The target is cyanate hydratase from Bacteroidota; the sequence shown may be one domain of it. In this document, effects on binding are inferred by computation, as are the structures, and none has been observed in an experiment.

Target sequence: MEKKSLIEQIKAGKKAKGVTYTDLAKAIGASEVWTVHALLRQATLSQPDANKIGEMLGLSSEIIEELQTIPTKGHDDSGTPLDPTLYRLQEMMQSFGPAIKLLINEKFGDGAMSGISFHMDVERLESTDGPHVKLTMTGKYLSFNKF

Starting design, a 93-residue minibinder: GETFEAAMRRLKRGEITSEQSFQFVQRKVERAQAEEGNYTAEEIVDILEGAEHALLLILYVDEGLSDDLRARILALIRFAIDYASAVQRRAAQ

Computed backbone of the complex, before any changes:
Amino acid sequence: MEKKSLIEQIKAGKKAKGVTYTDLAKAIGASEVWTVHALLRQATLSQPDANKIGEMLGLSSEIIEELQTIPTKGHDDSGTPLDPTLYRLQEMMQSFGPAIKLLINEKFGDGAMSGISFHMDVERLESTDGPHVKLTMTGKYLSFNKF
Amino acid sequence: GETFEAAMRRLKRGEITSEQSFQFVQRKVERAQAEEGNYTAEEIVDILEGAEHALLLILYVDEGLSDDLRARILALIRFAIDYASAVQRRAAQ
């Protein structure tokens, strides 16, 4: 099944059932960003997660099975820096950007986060399997519907 | 002078072009910079955020922007962000 057709059917199911991406993420116990990312066919859902999402959206068994397959990931690494840390940050935005955009638009309407009234934190979190990087970005929303 | 809000309403209605909107924003930013001493740091930052907002709206409403105009819009956004940061750092000292 083509990725575009699958994504459109998920969106139609969301509209028909009045279900948000946040509801779906909560139902499978995953982060909002990762959940949307997987539904954009950039990650693989487990069988229990795909079944739960399929139940909530009224999806066919064909779509539920497709969500469990390994997708062909799409990103553009033209002009990508050779630095691995920057490469990984750029690649994450290339990969997850569409999911982030859909969530921002759902929660706030059309607009963009300010780069001026904006805060970013980088934190080291200790964990039993090694340190983790925490990136926090908080910014004022500049609505396009204001005009 | 015309406000960013009024200019952007005209842009959305198709009453002015994207190039005209860009030049309007650019002139307001340049004037604020030239007359910086007449403003508080907070007032300068507010002007720059208004400019950022307007420039982002141009990118949103005009899917047919030339590569040249798009590049100039992105450059002015970068400038507004960097300049606002510098103004805020000076005010914090």

In the predicted complex, three of the binder's helices face the target. On helix 1, Glu5, Met8, Arg9 and Lys12 gather around the target's Phe147. On helix 3, Glu49 forms a salt bridge with the target's Lys140, Glu52 hydrogen-bonds to Ser114, and His53, Leu56, Leu57 and Tyr60 cover the stretch from Leu142 to Phe147, with Tyr60 also reaching Asp110. On helix 4, Ile81 and Ala84 pack against the target's Ile116. This design is the first template, and each variant below is compared with the template of the moment.

## Variant 1: positions 8 and 52

What happens with p.Met8Leu + p.Glu52Tyr? In the template, Met8 (helix 1) packs on target Phe147. Glu52 (helix 3) hydrogen-bonds to Ser114 and to the backbone of Gly115, and packs on Ser114, Ile116 and Leu142.

Result: Predicted binding is reduced, so the template stays. Leu8 still packs on Phe147. Tyr52 keeps the bond to the Gly115 backbone and most of the packing, but not the hydrogen bond to Ser114. That loss may be part of the cost.

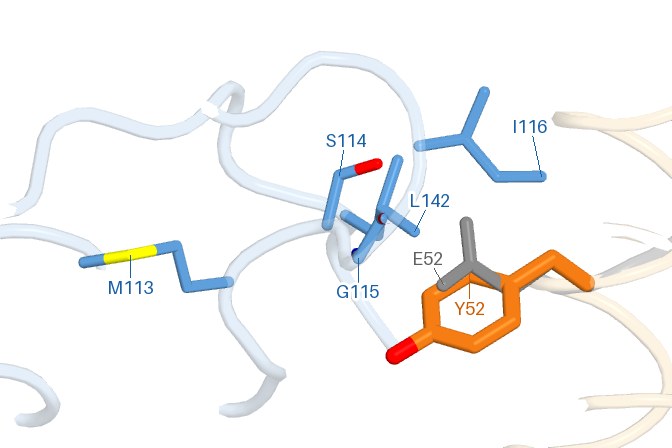
Close-up of p.Glu52Tyr, the old binder laid onto the new pose, with the old side chain gray, the new one orange and target residues Ser114, Gly115, Ile116 and Leu142 in blue. Throughout, dashed lines are the polar contacts of just the one model drawn; a bond that most other predictions lack is treated as absent in the text.

## Variant 2: positions 49 and 80

Can an aromatic ring stand in for an acid in p.Glu49Tyr + p.Ala80Ile? Glu49 (helix 3) forms a salt bridge with target Lys140, hydrogen-bonds to Ser114 and Ser117, and packs on Lys140 and Leu142. Ala80 (helix 4) only grazes Ile116.

Result: The pair is expected to hurt, and the template is kept. The predicted pose is too uncertain to read new contacts. Tyrosine has no negative charge to offer Lys140, a likely handicap.

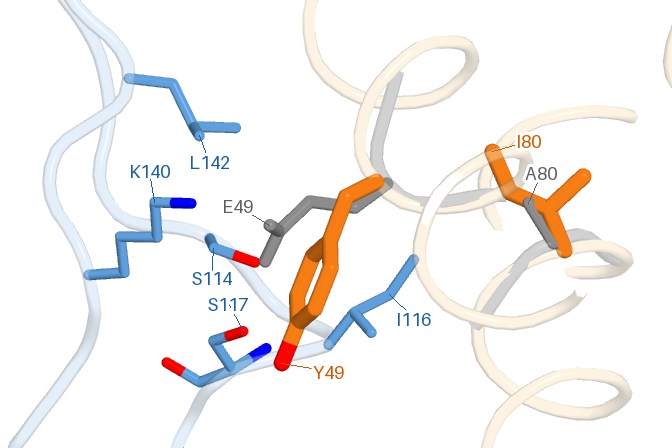
Close-up of p.Glu49Tyr + p.Ala80Ile, the variant laid onto the earlier design's pose, with target residues Ser114, Ile116, Ser117, Lys140 and Leu142.

## Variant 3: positions 12 and 52

How does p.Lys12Phe + p.Glu52Asp fare? Lys12 (helix 1) hydrogen-bonds to the backbone of target Phe144 and packs on Phe147. Glu52 has the Ser114 and Gly115 bonds described above.

Result: Computed binding goes down sharply; the template is unchanged. No trustworthy pose shows what replaces the old contacts. Asp52 keeps the charge but is shorter, so it may fall short of Glu52's partners, while Phe12 gives up a charge. The two effects cannot be separated.

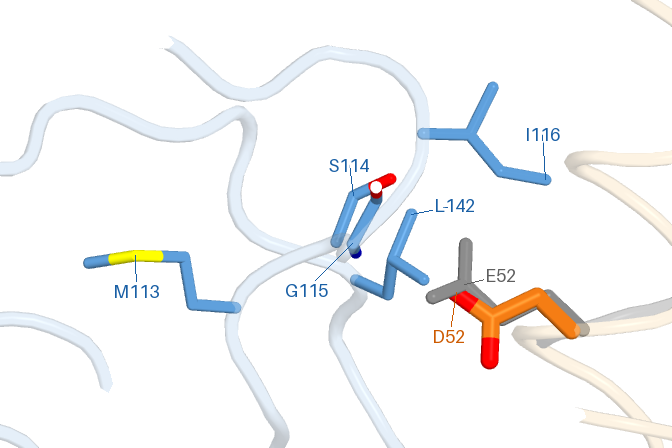
Close-up of p.Glu52Asp, the variant laid onto the earlier design's pose, with target residues Ser114, Gly115, Ile116 and Leu142.

## Variant 4: positions 8, 9 and 60

What follows from p.Met8Phe + p.Arg9Gln + p.Tyr60Phe? Met8 and Arg9, both on helix 1, pack on target Phe147. Tyr60 (helix 3) hydrogen-bonds to Asp110 and packs on Asp110 and Phe144.

Result: This triple is predicted to weaken binding, and the template carries on. Its contacts cannot be read with confidence. One plausible factor is that Gln9 is smaller than arginine and uncharged, leaving less to cover Phe147.

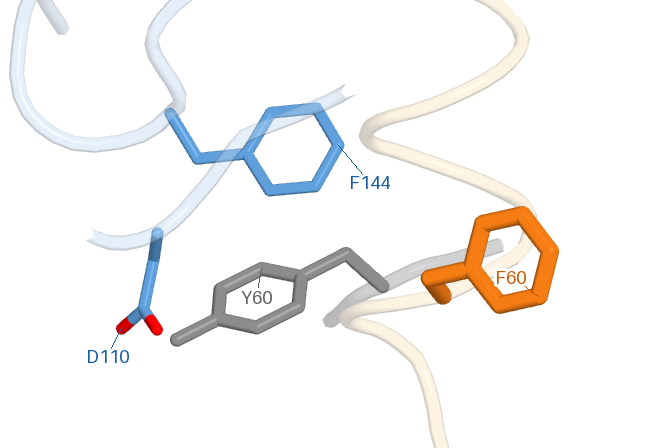
Close-up of p.Tyr60Phe, the variant laid onto the earlier design's pose, with target residues Asp110 and Phe144.

## Variant 5: positions 9, 49 and 84

And p.Arg9Asn + p.Glu49Phe + p.Ala84Ile? Arg9 packs on target Phe147, Glu49 pairs with Lys140 and bonds to Ser114 and Ser117, and Ala84 (helix 4) packs on Ile116.

Result: Predicted binding is greatly reduced, and none of the three replacements is kept. The model settles on no dependable pose. Phe49 cannot pair with Lys140's charge, which probably contributes, though the shares of the three are unknown.

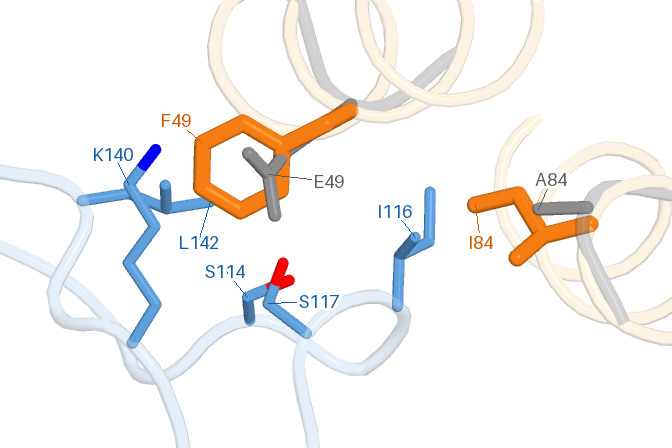
Close-up of p.Glu49Phe + p.Ala84Ile, the variant laid onto the earlier design's pose, with target residues Ser114, Ile116, Ser117, Lys140 and Leu142.

## Variant 6: positions 12, 52 and 60

Can greasy side chains serve in p.Lys12Leu + p.Glu52Val + p.Tyr60Ile? The old residues each hydrogen-bond to the target: Lys12 to the Phe144 backbone, Glu52 to Ser114 and the Gly115 backbone, and Tyr60 to Asp110.

Result: The variant is expected to hurt badly, so the template remains. New contacts are unclear. Leucine, valine and isoleucine side chains cannot hydrogen-bond, so losing several polar contacts at once is a likely reason.

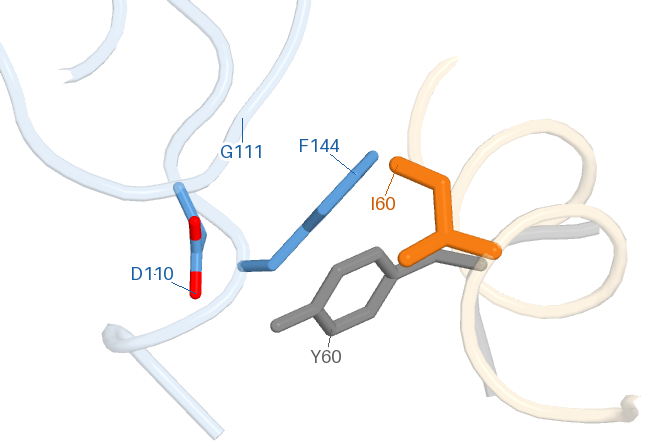
Close-up of p.Tyr60Ile, the variant laid onto the earlier design's pose, with target residues Asp110, Gly111 and Phe144.

## Variant 7: positions 12 and 45

Does p.Lys12Phe do any better beside p.Val45Ala? Lys12 bonds to the backbone of target Phe144 and packs on Phe147. Val45 (helix 3) makes only marginal contact with Ile116.

Result: Computed binding goes down, and the template stands. The pose is again unreliable. Phe12 lacks lysine's charge and its ability to hydrogen-bond, which may matter more than any added aromatic surface.

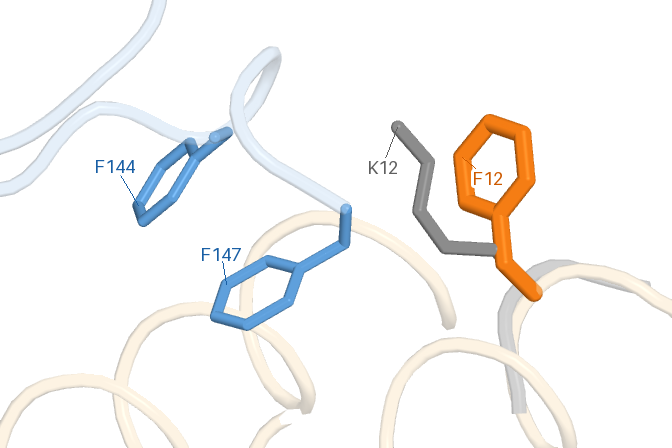
Close-up of p.Lys12Phe, the variant laid onto the earlier design's pose, with target residues Phe144 and Phe147.

## Variant 8: positions 5 and 53

What do p.Glu5Gln + p.His53Ser change? Glu5 (helix 1) packs on target Phe147. His53 (helix 3) packs on Leu142 and Phe147 and hydrogen-bonds to the backbone of Ser143.

Result: The variant is predicted to weaken binding and is set aside. Its interface cannot be resolved. Serine is much smaller than histidine, so Leu142 and Phe147 probably lose cover.

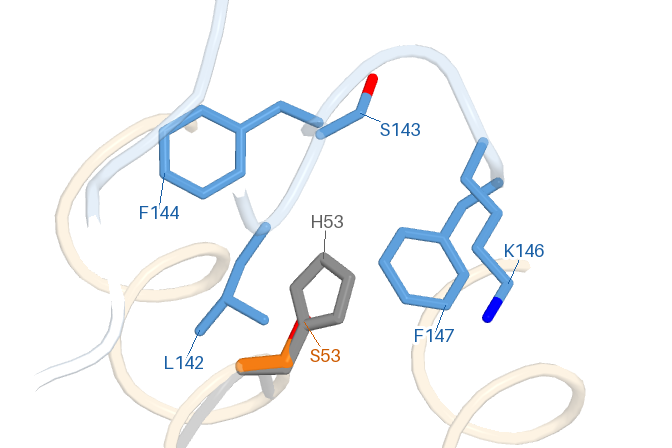
Close-up of p.His53Ser, the variant laid onto the earlier design's pose, with target residues Leu142, Ser143, Phe144, Lys146 and Phe147.

## Variant 9: positions 8 and 81

What is the effect of p.Met8Lys + p.Ile81Leu? Met8 packs on target Phe147, and Ile81 (helix 4) packs on Gly115 and Ile116.

Result: A large drop in predicted binding leaves the template in place. No firm pose emerges. Lys8 puts a charge where a nonpolar side chain had packed, a likelier culprit than the mild change from isoleucine to leucine, but nothing here isolates either.

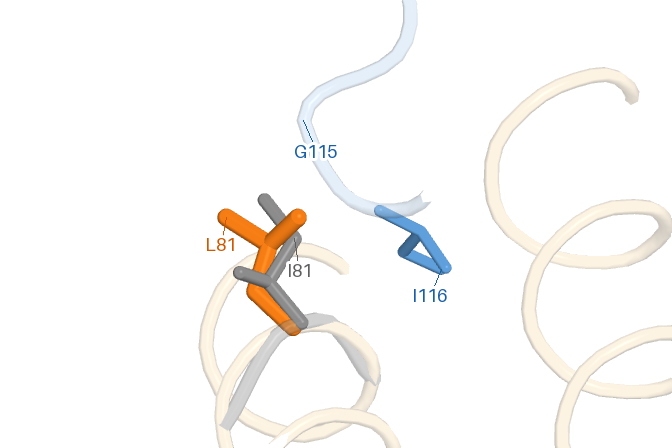
Close-up of p.Ile81Leu, the variant laid onto the earlier design's pose, with target residues Gly115 and Ile116.

## Variant 10: positions 56 and 60

How does p.Leu56Asn + p.Tyr60Trp compare? Leu56 (helix 3) packs on target Phe144. Tyr60 packs on Asp110 and Phe144 and hydrogen-bonds to Asp110.

Result: Predicted binding is essentially unchanged, and the template is retained. Asn56 packs on Ala112 and Phe144. Trp60 keeps both packing partners but loses the hydrogen bond. The retained packing may offset that loss.

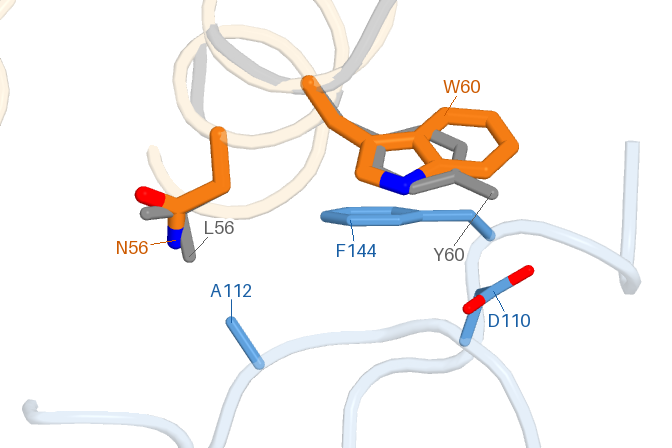
Close-up of p.Tyr60Trp + p.Leu56Asn, the old binder laid onto the new pose, with target residues Asp110, Ala112 and Phe144.

## Variant 11: positions 78 and 82

What can p.Arg78Trp + p.Asp82Gln do? Both old residues, on helix 4, have no steady contact with the target.

Result: Predicted binding is improved, and both replacements enter the template. Trp78 packs on target Gln42, Pro71, Thr72 and Lys73 and bonds to the Pro71 backbone. Gln82 hydrogen-bonds to Thr44 and to the backbones of Gln42 and Thr44, and packs on Ala43, Ile70 and Pro71. The gain probably comes from a broad aromatic and an uncharged polar side chain engaging a surface left unused before.

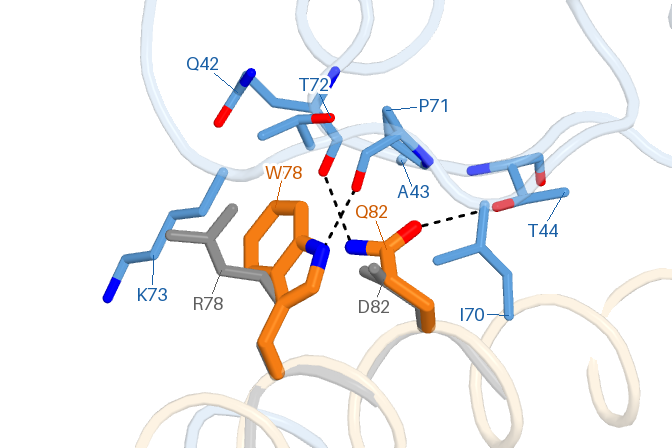
Close-up of p.Asp82Gln + p.Arg78Trp, the old binder laid onto the new pose, with target residues Gln42, Ala43, Thr44, Ile70, Pro71, Thr72 and Lys73.

## Variant 12: positions 57 and 88

Now p.Leu57Phe + p.Gln88Lys: what changes? Leu57 (helix 3) packs on target Phe144, and Gln88 (helix 4) scarcely meets Ile116.

Result: The pair is expected to help, and both replacements are carried forward. Phe57 packs on Phe144 and Phe147, while Lys88 hydrogen-bonds to the Ile116 backbone. Lys12 loses its bond to the Phe144 backbone. A larger aromatic surface against two phenylalanines is a reasonable explanation, shared with Lys88.

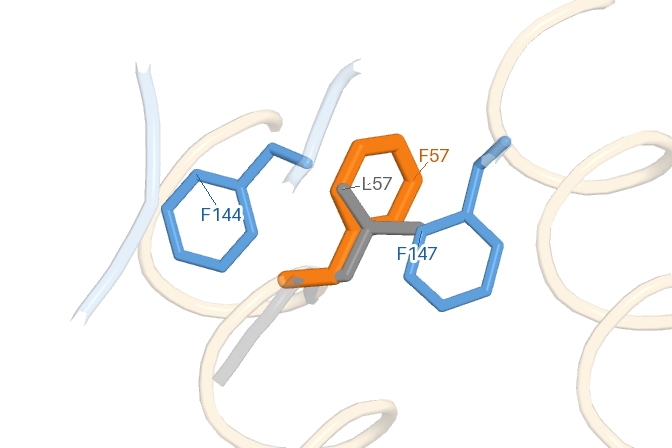
Close-up of p.Leu57Phe, with target residues Phe144 and Phe147.

## Variant 13: positions 52, 82 and 86

What does p.Glu52Phe + p.Gln82Ala + p.Ala86Thr bring? Glu52 bonds to target Ser114 and the Gly115 backbone. Gln82 has its bonds around Gln42 and Thr44, and Ala86 (helix 4) packs on Thr44.

Result: Computed binding goes down; the template holds. Phe52 packs on Ser114, Gly115, Ile116 and Leu142 without hydrogen bonds. Ala82 touches only Lys73, while Thr86 gains a hydrogen bond to Thr44. The polar contacts lost at 52 and 82 probably outweigh that gain.

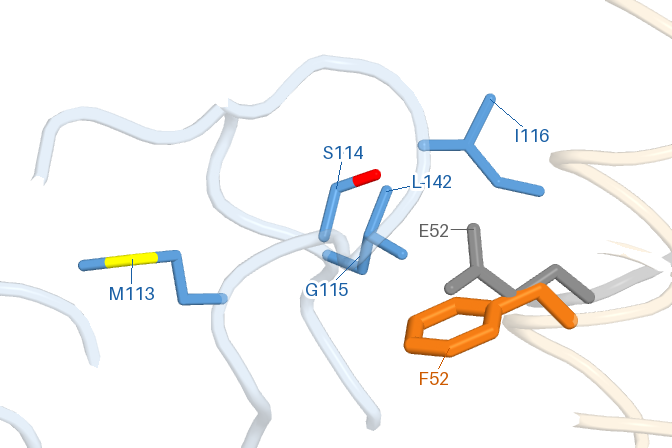
Close-up of p.Glu52Phe, with target residues Ser114, Gly115, Ile116 and Leu142.

## Variant 14: positions 9 and 56

Do acids suit p.Arg9Glu + p.Leu56Asp? Arg9 now hydrogen-bonds to the backbone of target Lys146 as well as packing on Phe147. Leu56 packs on Phe144.

Result: Predicted binding is strongly reduced, and the template is untouched. Glu9 still packs on Phe147 but loses the backbone bond. Asp56 packs on Ala112 and Phe144, where a charge beside an aromatic ring is probably unfavorable.

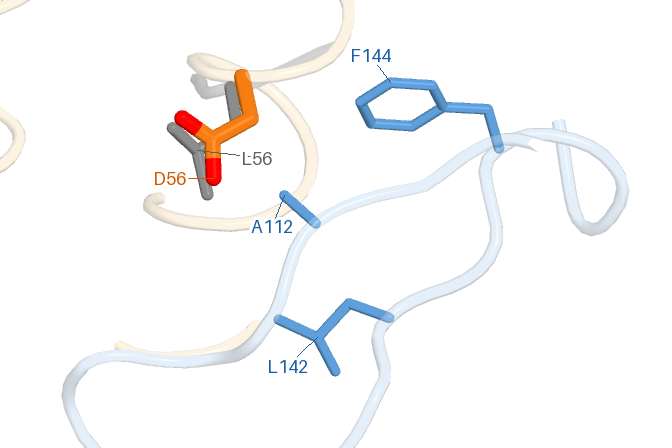
Close-up of p.Leu56Asp, with target residues Ala112, Leu142 and Phe144.

## Variant 15: positions 82 and 89

Are close relatives good enough in p.Gln82Thr + p.Arg89Lys? Gln82 hydrogen-bonds to target Gln42 and Thr44. Arg89 (helix 4) bonds to the backbones of Ile28 and Gly29, packs on Trp34 and pairs with Asp49.

Result: The variant is predicted to weaken binding, so neither replacement stays. Thr82 packs only on Ile70 and Pro71. Lys89 keeps Trp34 and the salt bridge but loses both backbone bonds. Fewer hydrogen bonds at both sites are the likely cause.

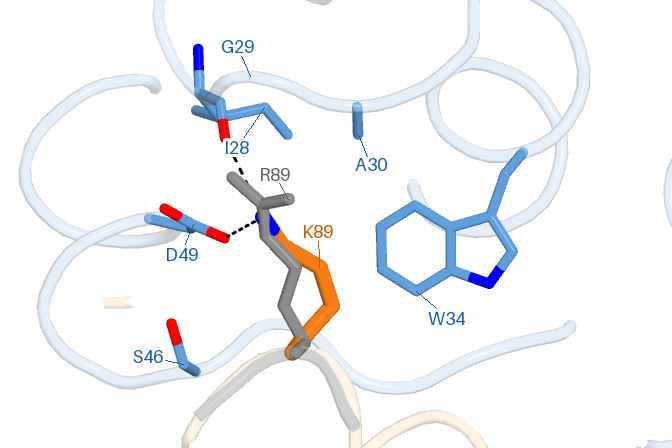
Close-up of p.Arg89Lys, with target residues Ile28, Gly29, Ala30, Trp34, Ser46 and Asp49.

## Variant 16: positions 81 and 93

What of p.Ile81Thr + p.Gln93His? Ile81 packs on target Gly115 and Ile116. Gln93, at the chain's end, packs on Pro48 and hydrogen-bonds to Asp49.

Result: Binding is predicted to stay about the same, and the template is not replaced. Thr81 keeps only Ile116, while His93 adds a hydrogen bond to Ser46. Small gains and losses may cancel.

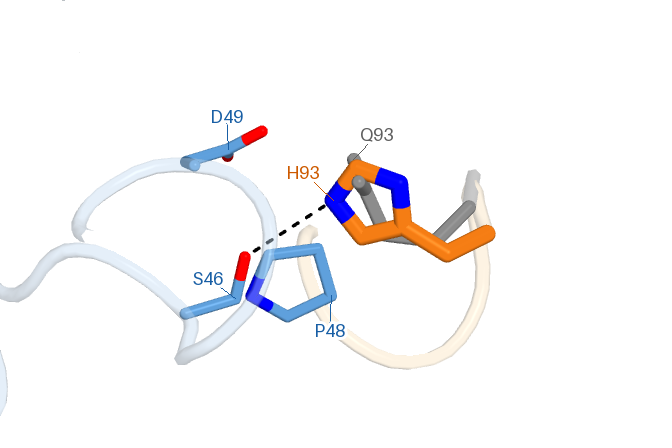
Close-up of p.Gln93His, with target residues Ser46, Pro48 and Asp49.

## Variant 17: positions 53 and 79

How does p.His53Glu + p.Phe79Pro turn out? His53 packs on target Leu142, Phe144 and Phe147 and bonds to the Ser143 backbone. Phe79 (helix 4) packs on Ile70.

Result: The pair is expected to hurt, and the template persists. Glu53 gains a salt bridge with Lys146 but loses the backbone bond, and Pro79 has no steady contact. Proline also tends to disrupt helices, a likely problem here.

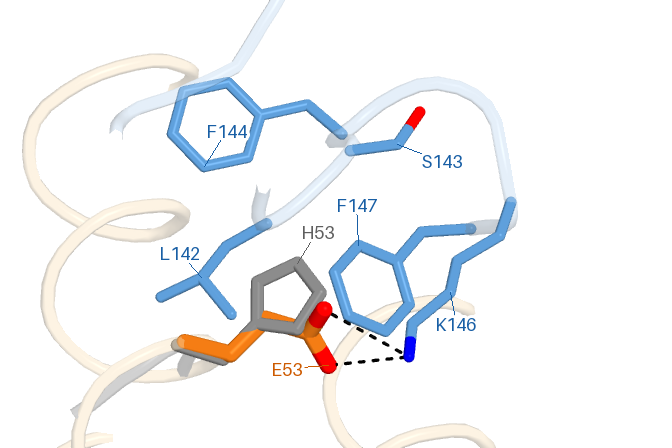
Close-up of p.His53Glu, with target residues Leu142, Ser143, Phe144, Lys146 and Phe147.

## Variant 18: positions 5, 60 and 70

Finally for positions 5 and 60, what does p.Glu5Tyr + p.Tyr60Lys + p.Arg70Gln do? Glu5 packs on target Lys146 and Phe147. Tyr60 bonds to Asp110 and packs on Asp110 and Phe144. Arg70 (helix 4) has no steady contact.

Result: The triple is predicted to strengthen binding, and all three replacements join the template. Tyr5 keeps its packing and bonds to the Lys146 backbone, although Arg9 loses its own bond there. Lys60 keeps its packing and forms a salt bridge with Asp110. Gln70 still touches nothing. Opposite charges at position 60 plausibly help.

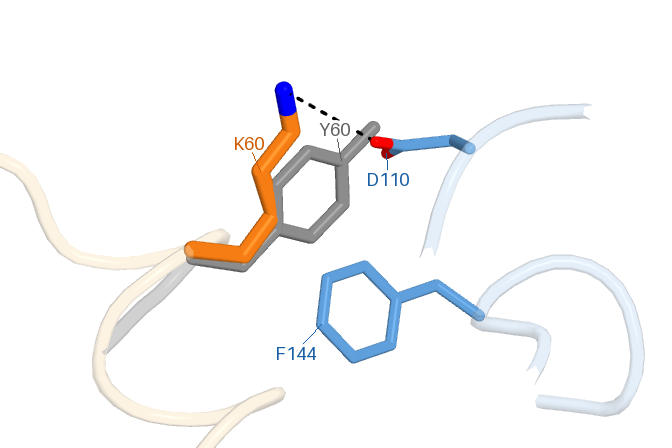
Close-up of p.Tyr60Lys, with target residues Asp110 and Phe144.

## The final design

The last template is the overall best, with predicted binding far better than the start. It carries p.Glu5Tyr, p.Leu57Phe, p.Tyr60Lys, p.Arg70Gln, p.Arg78Trp, p.Asp82Gln and p.Gln88Lys.

Final design: GETFYAAMRRLKRGEITSEQSFQFVQRKVERAQAEEGNYTAEEIVDILEGAEHALLFILKVDEGLSDDLQARILALIWFAIQYASAVKRRAAQ

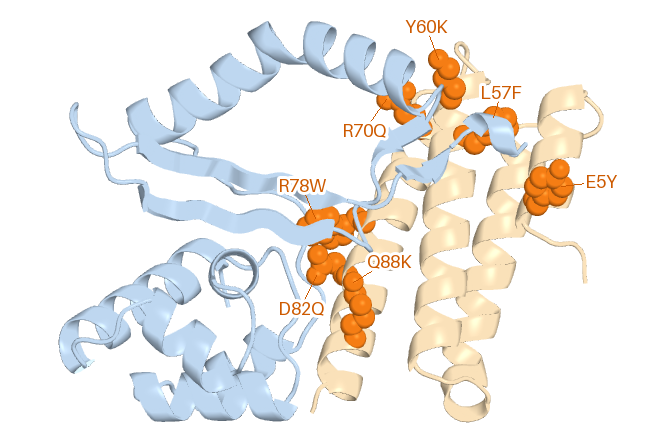
The whole final complex, target pale blue and binder pale orange, with the side chains that differ from the start as orange spheres.

## What this target wants from a binder

The predictions favor aromatic surface against target Phe144 and Phe147, supplied by Phe57 and Tyr5, with Met8, Arg9 and His53 kept around them. They favor an acid at 49, facing Lys140, and glutamate at 52, where aspartate, valine, tyrosine and phenylalanine all sat in weaker variants. Lys12 is also best left alone. At 60, lysine suits Asp110; tryptophan was tolerated, while phenylalanine and isoleucine came with losses.

On helix 4, they favor Trp78 and a hydrogen-bonding Gln82 over alanine or threonine, with Phe79, Lys88 and Arg89 in support. Positions 81 and 93 look more forgiving, since threonine and histidine there changed little together.

What to avoid is removing charged or polar partners for greasy bulk, placing an acid at 56, or putting proline in helix 4. Every variant combined replacements, so each of these lessons is a lean, not a proof.